The target is a bacterial acyl carrier protein.

Target sequence: MDVLETVKEIIAEELMLDEDEVTAEATFDDLGADSLDIVEIVMAFEDEFDVEIPDEDAEEIQTVQDAVDYINDLL

Starting nanobody, numbered sequentially along the chain rather than by an antibody scheme: QVQLQESGGGLVQAGGSLRLSCKASGIIFSLYYMTWYRQAPGKERELVALIRPDGKARTVDSVKGRFTISRDNVQNTVYLEMNNLKPEDTAVYYCNAKNRRERLEYWGQGTQVTVSS

Backbone model:
């Protein structure tokens, strides 16, 4: 499983974007995510990767790459 | 026309409990994410809990273990059970309904929750 590609697919689906728009350097704010979007994306990560992501950790995830790094550290 | 009507707010002592309800009309309720937000004076509105159409729920860590969100798709109602209330929970609580695919979003008028020490 390619974590980066999976993370990009989830974010693109949840925000109704093309995967091309979801770059590793983009912040969730750059991508237009509101607070509900962020919560749903985190829940989707938890389901896909079978992990739990506490709110305090989720708050530190600002870019797509941050999400990838976080998930890789848990796997 | 869409209406979200919150109820169940009030004044309660710290450690007490309240149950908020939000009855929806004018939407296909089973297709909507239902969310409770709250806004204390001088602060930004913050998400408290959400429940997906399929019933999976999440609460923010600050209320985890104290608040529970649930939905009744027959009664078109979402609930927020609030236990062990603290003064910092004092806020206007708002019901929100969102169809994420259609990007449709509606808000209730809010219900005041006041927790005294």
């Amino acid at each position: 499983m390619d974590v980066l590609e999976t993370v990009k697919e989830i974010i693109a689906e949840e925000l109704m974007l093309d995967e091309d728009e979801v770059t590793a350097e983009a912040t969730f704010d750059d991508l237009g995510a509101d607070s509900l979007d962020i919560v749903e994306i985190v829940m989707a990560f938890e389901d896909e990767f079978d992990v739990e992501i506490p709110d305090e950790d989720a708050e530190e995830i600002q870019t797509v790459q941050d999400a990838v790094d976080y998930i890789n550290d848990l796997l | 026309q869409v209406q979200l009507q919150e109820s169940g707010g009030g004044l309660v002592q710290a450690g007490g409990s309240l149950r908020l309800s939000c009855k929806a009309s004018g939407i296909i309720f089973s297709l909507y994410y239902m969310t409770w937000y709250r806004q204390a004076p001088g602060k930004e509105r913050e998400l408290v809990a959400l429940i997906r159409p399929d019933g999976k729920a999440r609460t923010v860590d600050s209320v985890k273990g104290r608040f529970t969100i649930s939905r009744d798709n027959v009664q078109n109602t979402v609930y927020l059970e609030m236990n062990n209330l603290k003064p910092e929970d004092t806020a206007v609580y708002y019901c929100n309904a969102k169809n994420r695919r259609e990007r449709l979003e509606y808000w209730g008028q809010g219900t005041q929750v006041t927790v005294s020490s």

All structures and changes in binding described here come from a computational model judging predicted interfaces, and none is measured.

The first candidate combines Y33H, K56R, R100K and R101W, and it ranks worse than the starting design. The model cannot place it reliably, so there are no new contacts to read. In the starting design, Y33 in CDR1 hydrogen-bonds to the target's E40, and K56 in CDR2 lies against the target's M43 and forms a salt bridge with D47. In CDR3, R100 pairs with the target's E14 and D37, while R101 only grazes its M16. With so much changed, no single swap can be blamed. The start remains the working design.

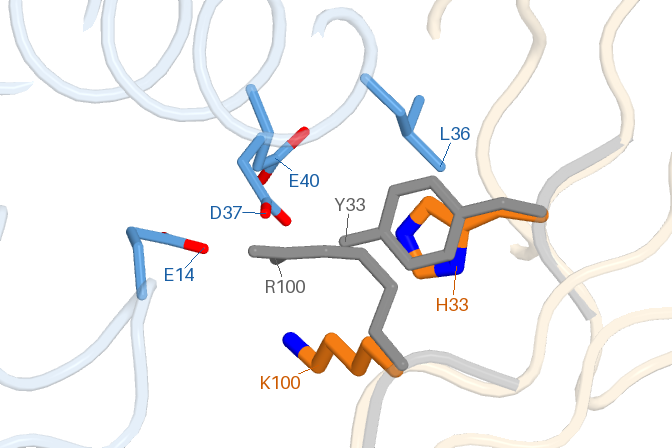
R100K and Y33H are overlaid on the earlier pose near the target's E14, L36, D37 and E40, with old side chains gray, new ones orange and target residues blue. Only one of the repeated predictions is pictured each time, with dashes for its possible hydrogen bonds; the text counts only contacts that most of the models share.

K98R, in CDR3, is predicted to be neutral. The lysine forms a salt bridge with the target's D34 and rests on L36. Arginine keeps both contacts, and its broader charged head also reaches the target's D37. The added pairing brings no clear gain here, so K98 stays.

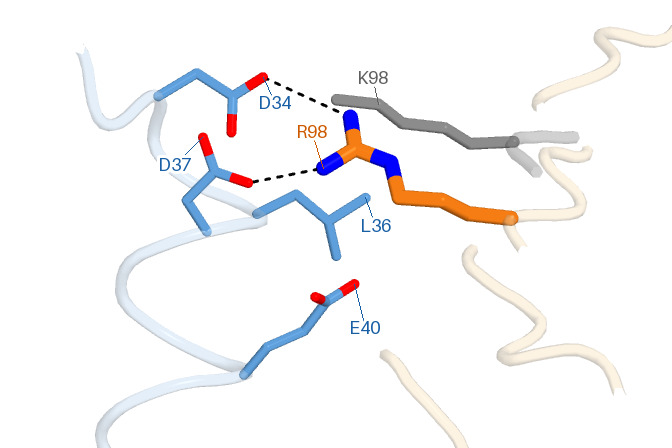
K98R is shown with the target's D34, L36, D37 and E40.

With K56Q, predicted binding is stronger. The lysine's contacts with the target's M43 and D47 disappear, and glutamine makes no steady contact in their place. Elsewhere, the binder's R52 loses its salt bridge to the target's D47, and R58 lets go of D55 and the I53 backbone. In exchange, the binder's R100 gains the target's L36 and E40, and framework residue L47 meets S35. The benefit may come from this resettling toward the target's helix around L36. This candidate becomes the working design.

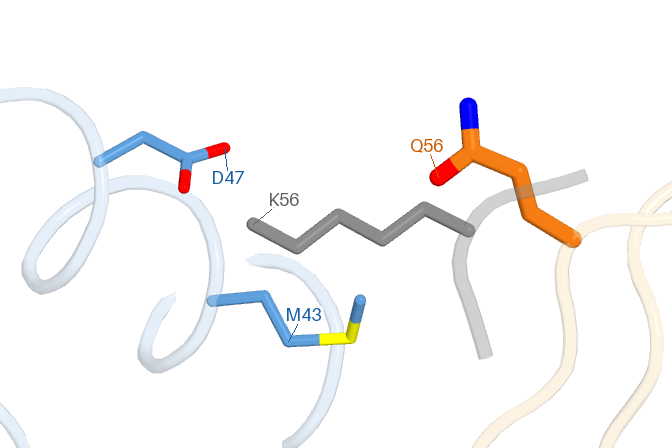
K56Q is shown with the target's M43 and D47.

Together, Y33K, M34F, R52Y and K98R are strongly disfavored by the calculation, and no dependable pose emerges. The binder's M34 has no steady target contact, and K98 pairs with the target's D34. Both Y33 and R52, in CDR2, hold the target's E40. Replacing them together is a plausible cause, though the swaps cannot be separated. None is kept.

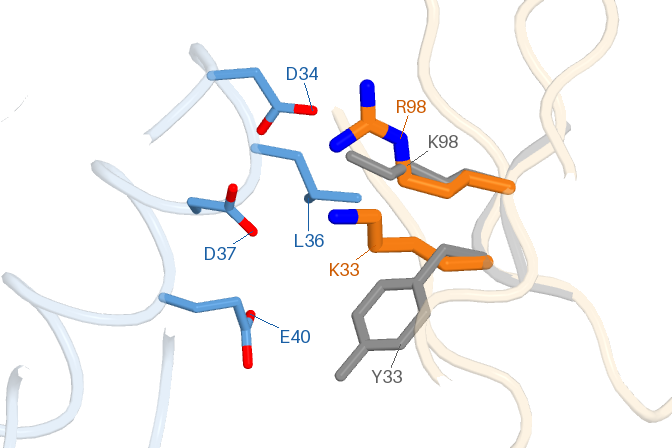
K98R and Y33K are overlaid on the earlier pose beside the target's D34, L36, D37 and E40.

R100K alone makes the nanobody far less likely to bind, by the model. The arginine forms salt bridges with the target's E14, D37 and E40, hydrogen-bonds to the E14 backbone and lies against L36. Lysine keeps the charge but has a smaller head with fewer hydrogen-bonding options. That may matter among these particular neighbors, but the variant has no trustworthy pose to confirm it. R100 stays.

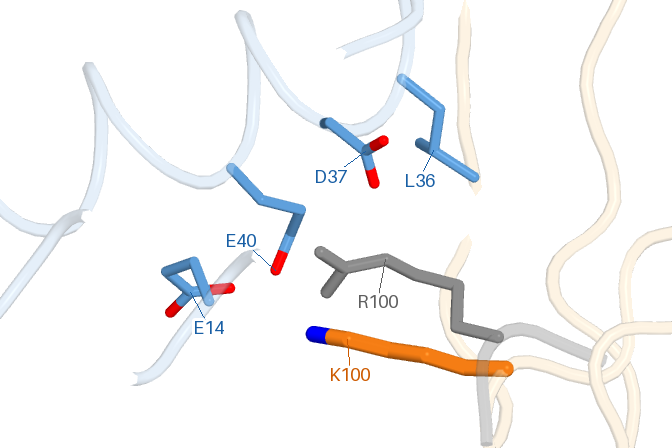
R100K is overlaid on the earlier pose among the target's E14, L36, D37 and E40.

The next candidate carries L31A, R52Y, Q56K and A57P, and it ranks far worse, with no settled placement on the target. Of the binder residues replaced, only R52 has a steady contact, its salt bridge to the target's E40. Tyrosine cannot supply that charge. However, Q56K also undoes an earlier gain, and proline may constrain the CDR2 backbone, so the cause remains open. The working design is unchanged.

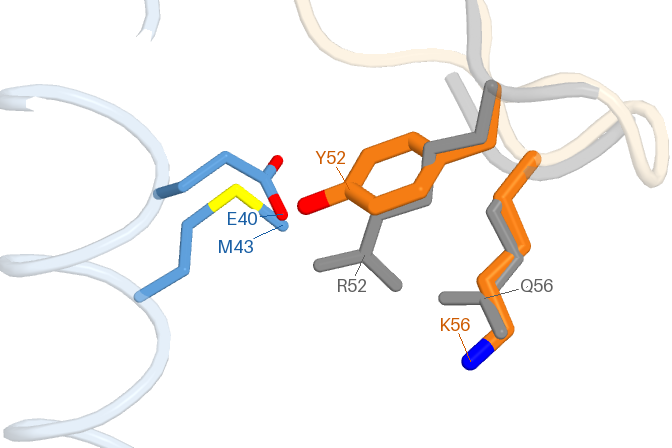
R52Y and Q56K are overlaid on the earlier pose near the target's E40 and M43.

Combining Y33P, L50G, R52K and R103G is predicted to be highly deleterious. The model again finds no reliable pose. The swaps remove Y33's hold on the target's L36 and E40, the CDR2 residue L50's packing against L36 and V39, and the CDR3 residue R103's salt bridge to D37. They also alter the binder's partner for E40 at position 52. Losing so much packing and charge pairing at once probably costs too much, and the set is dropped.

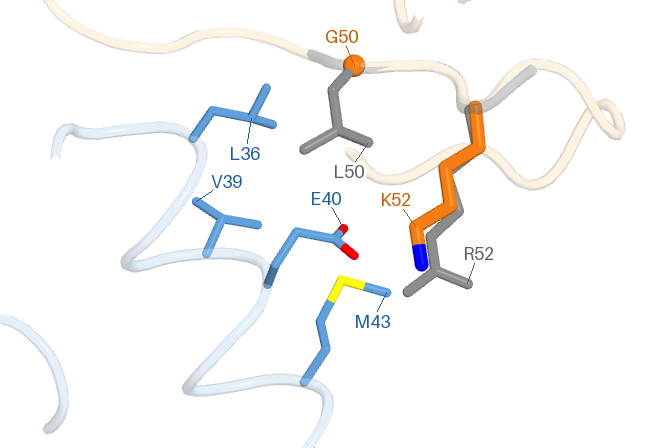
R52K and L50G are overlaid on the earlier pose with the target's L36, V39, E40 and M43.

K98R, now on the design carrying Q56, ranks worse. The lysine still touches the target's D34 and L36, but the arginine variant cannot be positioned with confidence. The contacts do not explain why a previously neutral swap now hurts. K98 is retained.

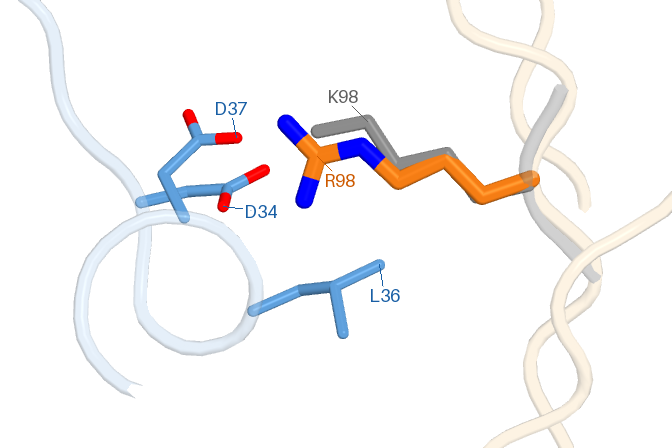
K98R is overlaid on the earlier pose beside the target's D34, L36 and D37.

Predicted binding is much weaker with Y33G. Glycine has no side chain to replace the tyrosine's packing on the target's L36 and E40 or its hydrogen bond to E40, and no reliable pose results. This version of the interface appears to depend on the tyrosine, which stays.

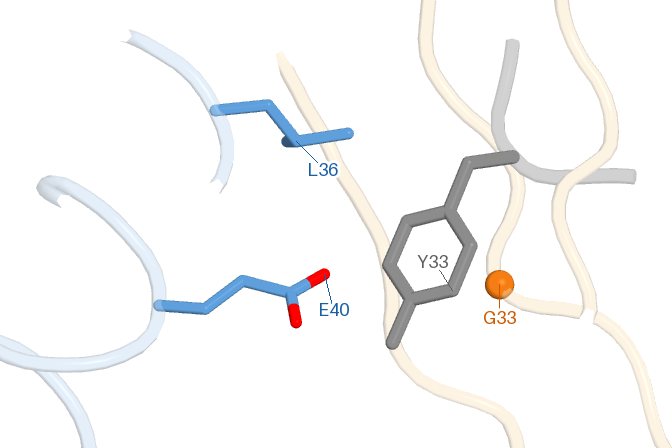
Y33G is shown with the target's L36 and E40.

A candidate with Y33D, L50V, R58W and R100K is strongly favored by the calculation. In CDR2, R58 had touched the target's M43 and paired with E46. W58 instead spreads over V39, M43 and D55 and hydrogen-bonds to D55, chemistry that suits a large ring with an NH group. The binder's V50 contacts the target's L36 and E40, where leucine contacted L36 and V39. K100 keeps the arginine's salt bridges and backbone hydrogen bond, though not its packing. The binder's R52 shifts its salt bridge from the target's E40 to E14.

Meanwhile, the binder's D33 gives up the tyrosine's contacts and puts a negative charge near the target's E40, which looks unhelpful. The gain belongs to the set as a whole, even though R100K alone fared so badly before. All four swaps enter the working design.

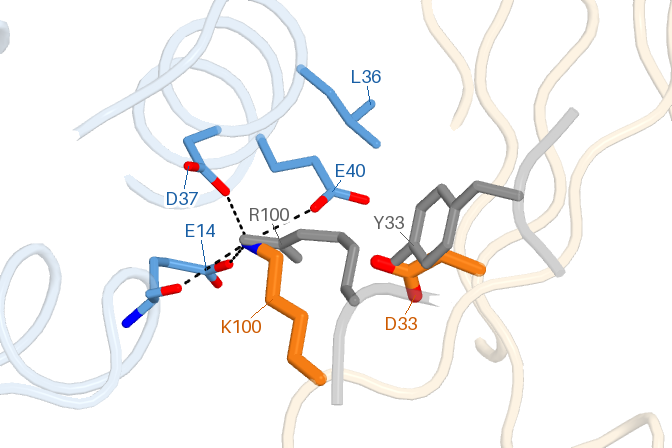
R100K and Y33D are shown with the target's E14, L36, D37 and E40.

Restoring leucine with V50L is predicted to be deleterious. Leucine keeps valine's contacts with the target's L36 and E40 and adds M43. However, the binder's W58 loses its packing on the target's D55, and R52 loses a hydrogen bond to the E40 backbone. The longer side chain may crowd its neighbors in this setting. V50 stays, and the comparison suggests it contributes to the preceding gain.

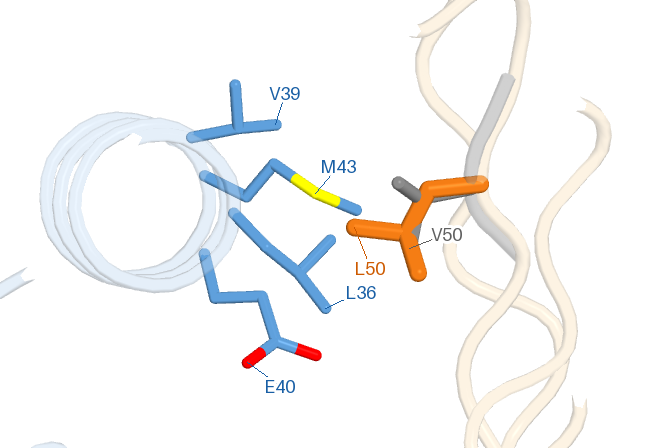
V50L is shown with the target's L36, V39, E40 and M43.

R101K ranks about the same as the working design. The arginine's salt bridge to the target's E13 is lost, and lysine only brushes M16. That bridge seems to contribute little, and the swap is not adopted.

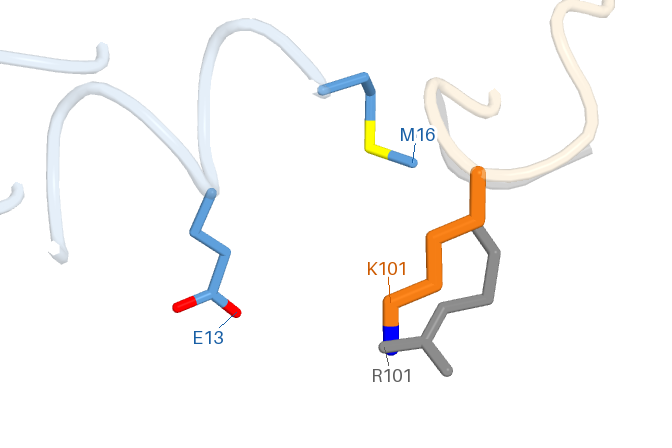
R101K is shown with the target's E13 and M16.

For R103M, predicted binding is essentially unchanged. By now the arginine makes only glancing contact with the target's M16, and methionine makes no steady contact. A positive charge seems unnecessary at this position, but with nothing gained, R103 remains.

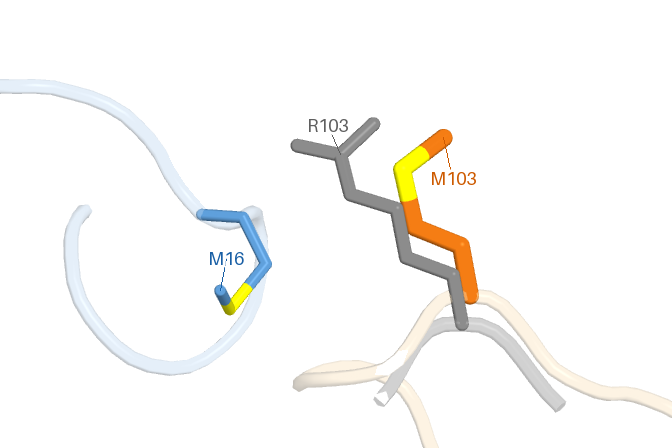
R103M is shown with the target's M16.

K98R, tried on the current working design, is predicted to be beneficial. Here the lysine hardly reaches the target's D34 and L36. Arginine forms salt bridges with D34 and D37 and packs against L36, so its extra reach probably restores a contact that had slackened. Smaller adjustments follow, including a regained hydrogen bond from framework residue D61 to the backbone of the target's D55. The swap is carried forward. Its differing outcomes show how much a residue's value can depend on the rest of the binder.

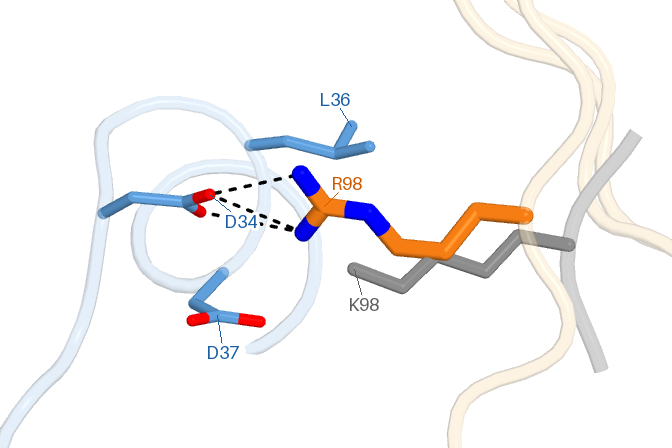
K98R is shown with the target's D34, L36 and D37.

The calculation is indifferent to R101N. Arginine now rests against the target's M16, which the shorter asparagine scarcely touches. As with lysine, little seems to depend on this position, and R101 is left in place.

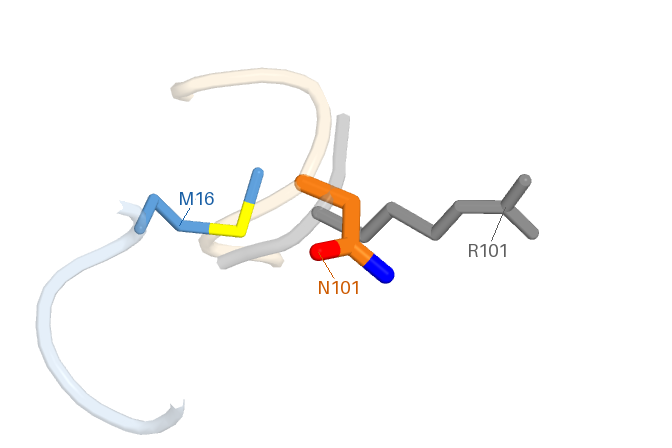
R101N is shown with the target's M16.

With D33G, the nanobody is more likely to bind, by the model. Aspartate sits close to the target's like-charged E40, whereas glycine makes no steady contact, so relief of repulsion is the likely explanation. Glycine was very costly here earlier, but then it replaced a useful tyrosine in a different interface. Now it replaces an apparent liability, and the remodeled interface seems to hold without the ring. G33 joins the working design.

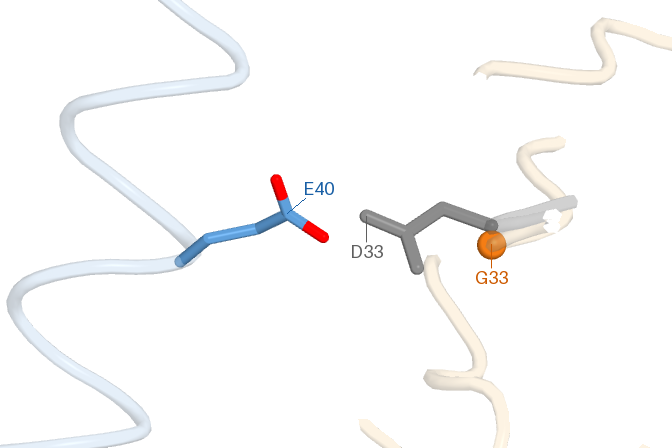
D33G is shown with the target's E40.

R52F is disfavored by the calculation. Arginine forms salt bridges with the target's E14 and E40 and lies against M43. Phenylalanine packs on E40 and M43 but cannot pair with either acid. The binder's Q56 and W58 also lose their hydrogen bonds to the target's M43 backbone and D55, respectively. Packing alone seems a poor substitute for charge here, so R52 stays.

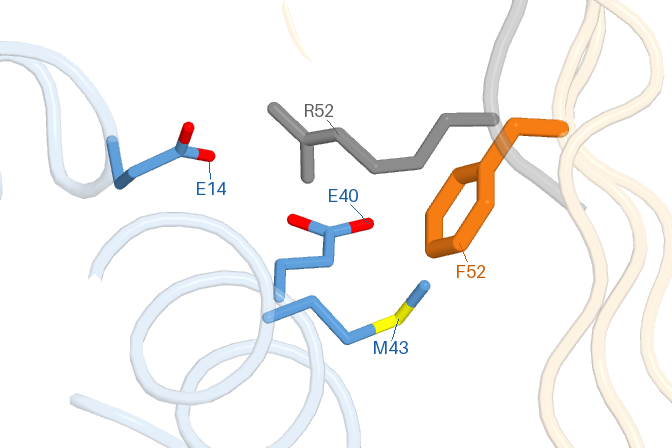
R52F is shown with the target's E14, E40 and M43.

E105D, in CDR3, is predicted to be neutral. Neither side chain makes steady contact with the target. The binder's K100 loses its links to the target's D37 and the E14 backbone, yet the ranking hardly moves, which the contacts do not explain. The swap is not kept.

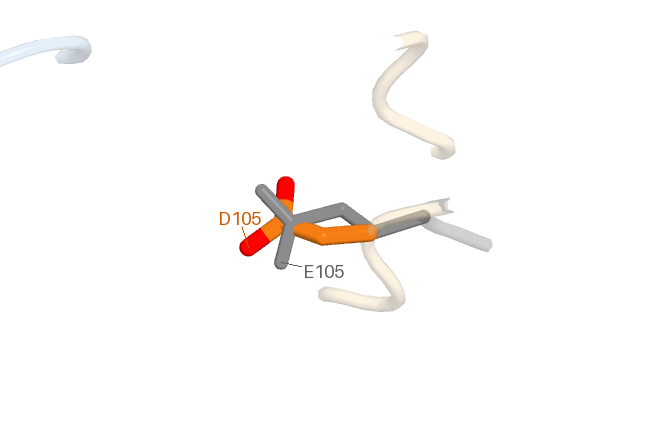
E105D is shown with no target residue close enough to be drawn.

The best design overall carries Y33G, L50V, K56Q, R58W, K98R and R100K relative to the start. It ranks far better than the starting nanobody, and its interface is predicted with confidence.

Final sequence: QVQLQESGGGLVQAGGSLRLSCKASGIIFSLYGMTWYRQAPGKERELVAVIRPDGQAWTVDSVKGRFTISRDNVQNTVYLEMNNLKPEDTAVYYCNARNKRERLEYWGQGTQVTVSS

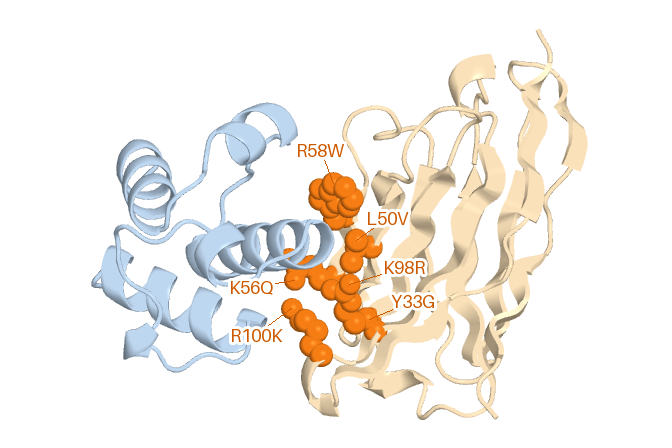
The whole final complex is shown with the target pale blue, the binder pale orange and the side chains that differ from the start as orange spheres.

Against this target, the predictions favor a binder that covers the hydrophobic L36, V39 and M43 and places positive charges at the surrounding acids. In the binder, R52 pairs with the target's E14 and E40, R98 with D34 and D37, and K100 with E14, D37 and E40. The hydrophobic cover comes from the binder's L47, a compact valine at 50 and a tryptophan at 58, although the tryptophan was never tested alone. The binder's W58 and D61 hydrogen-bond to the target's D55, and a neutral glutamine at 56 reaches the backbone of the target's M43. Binder positions 101, 103 and 105 tolerate the single swaps tried.

In this interface, the predictions argue against an acid at binder position 33 beside the target's E40, an uncharged ring at 52 and the longer leucine at 50. They also caution against adding positive charge simply because the target is acidic, since glutamine ranks above lysine at 56. The preferences at 33, 98 and 100 shift with the rest of the binder, so each is best judged alongside its neighbors.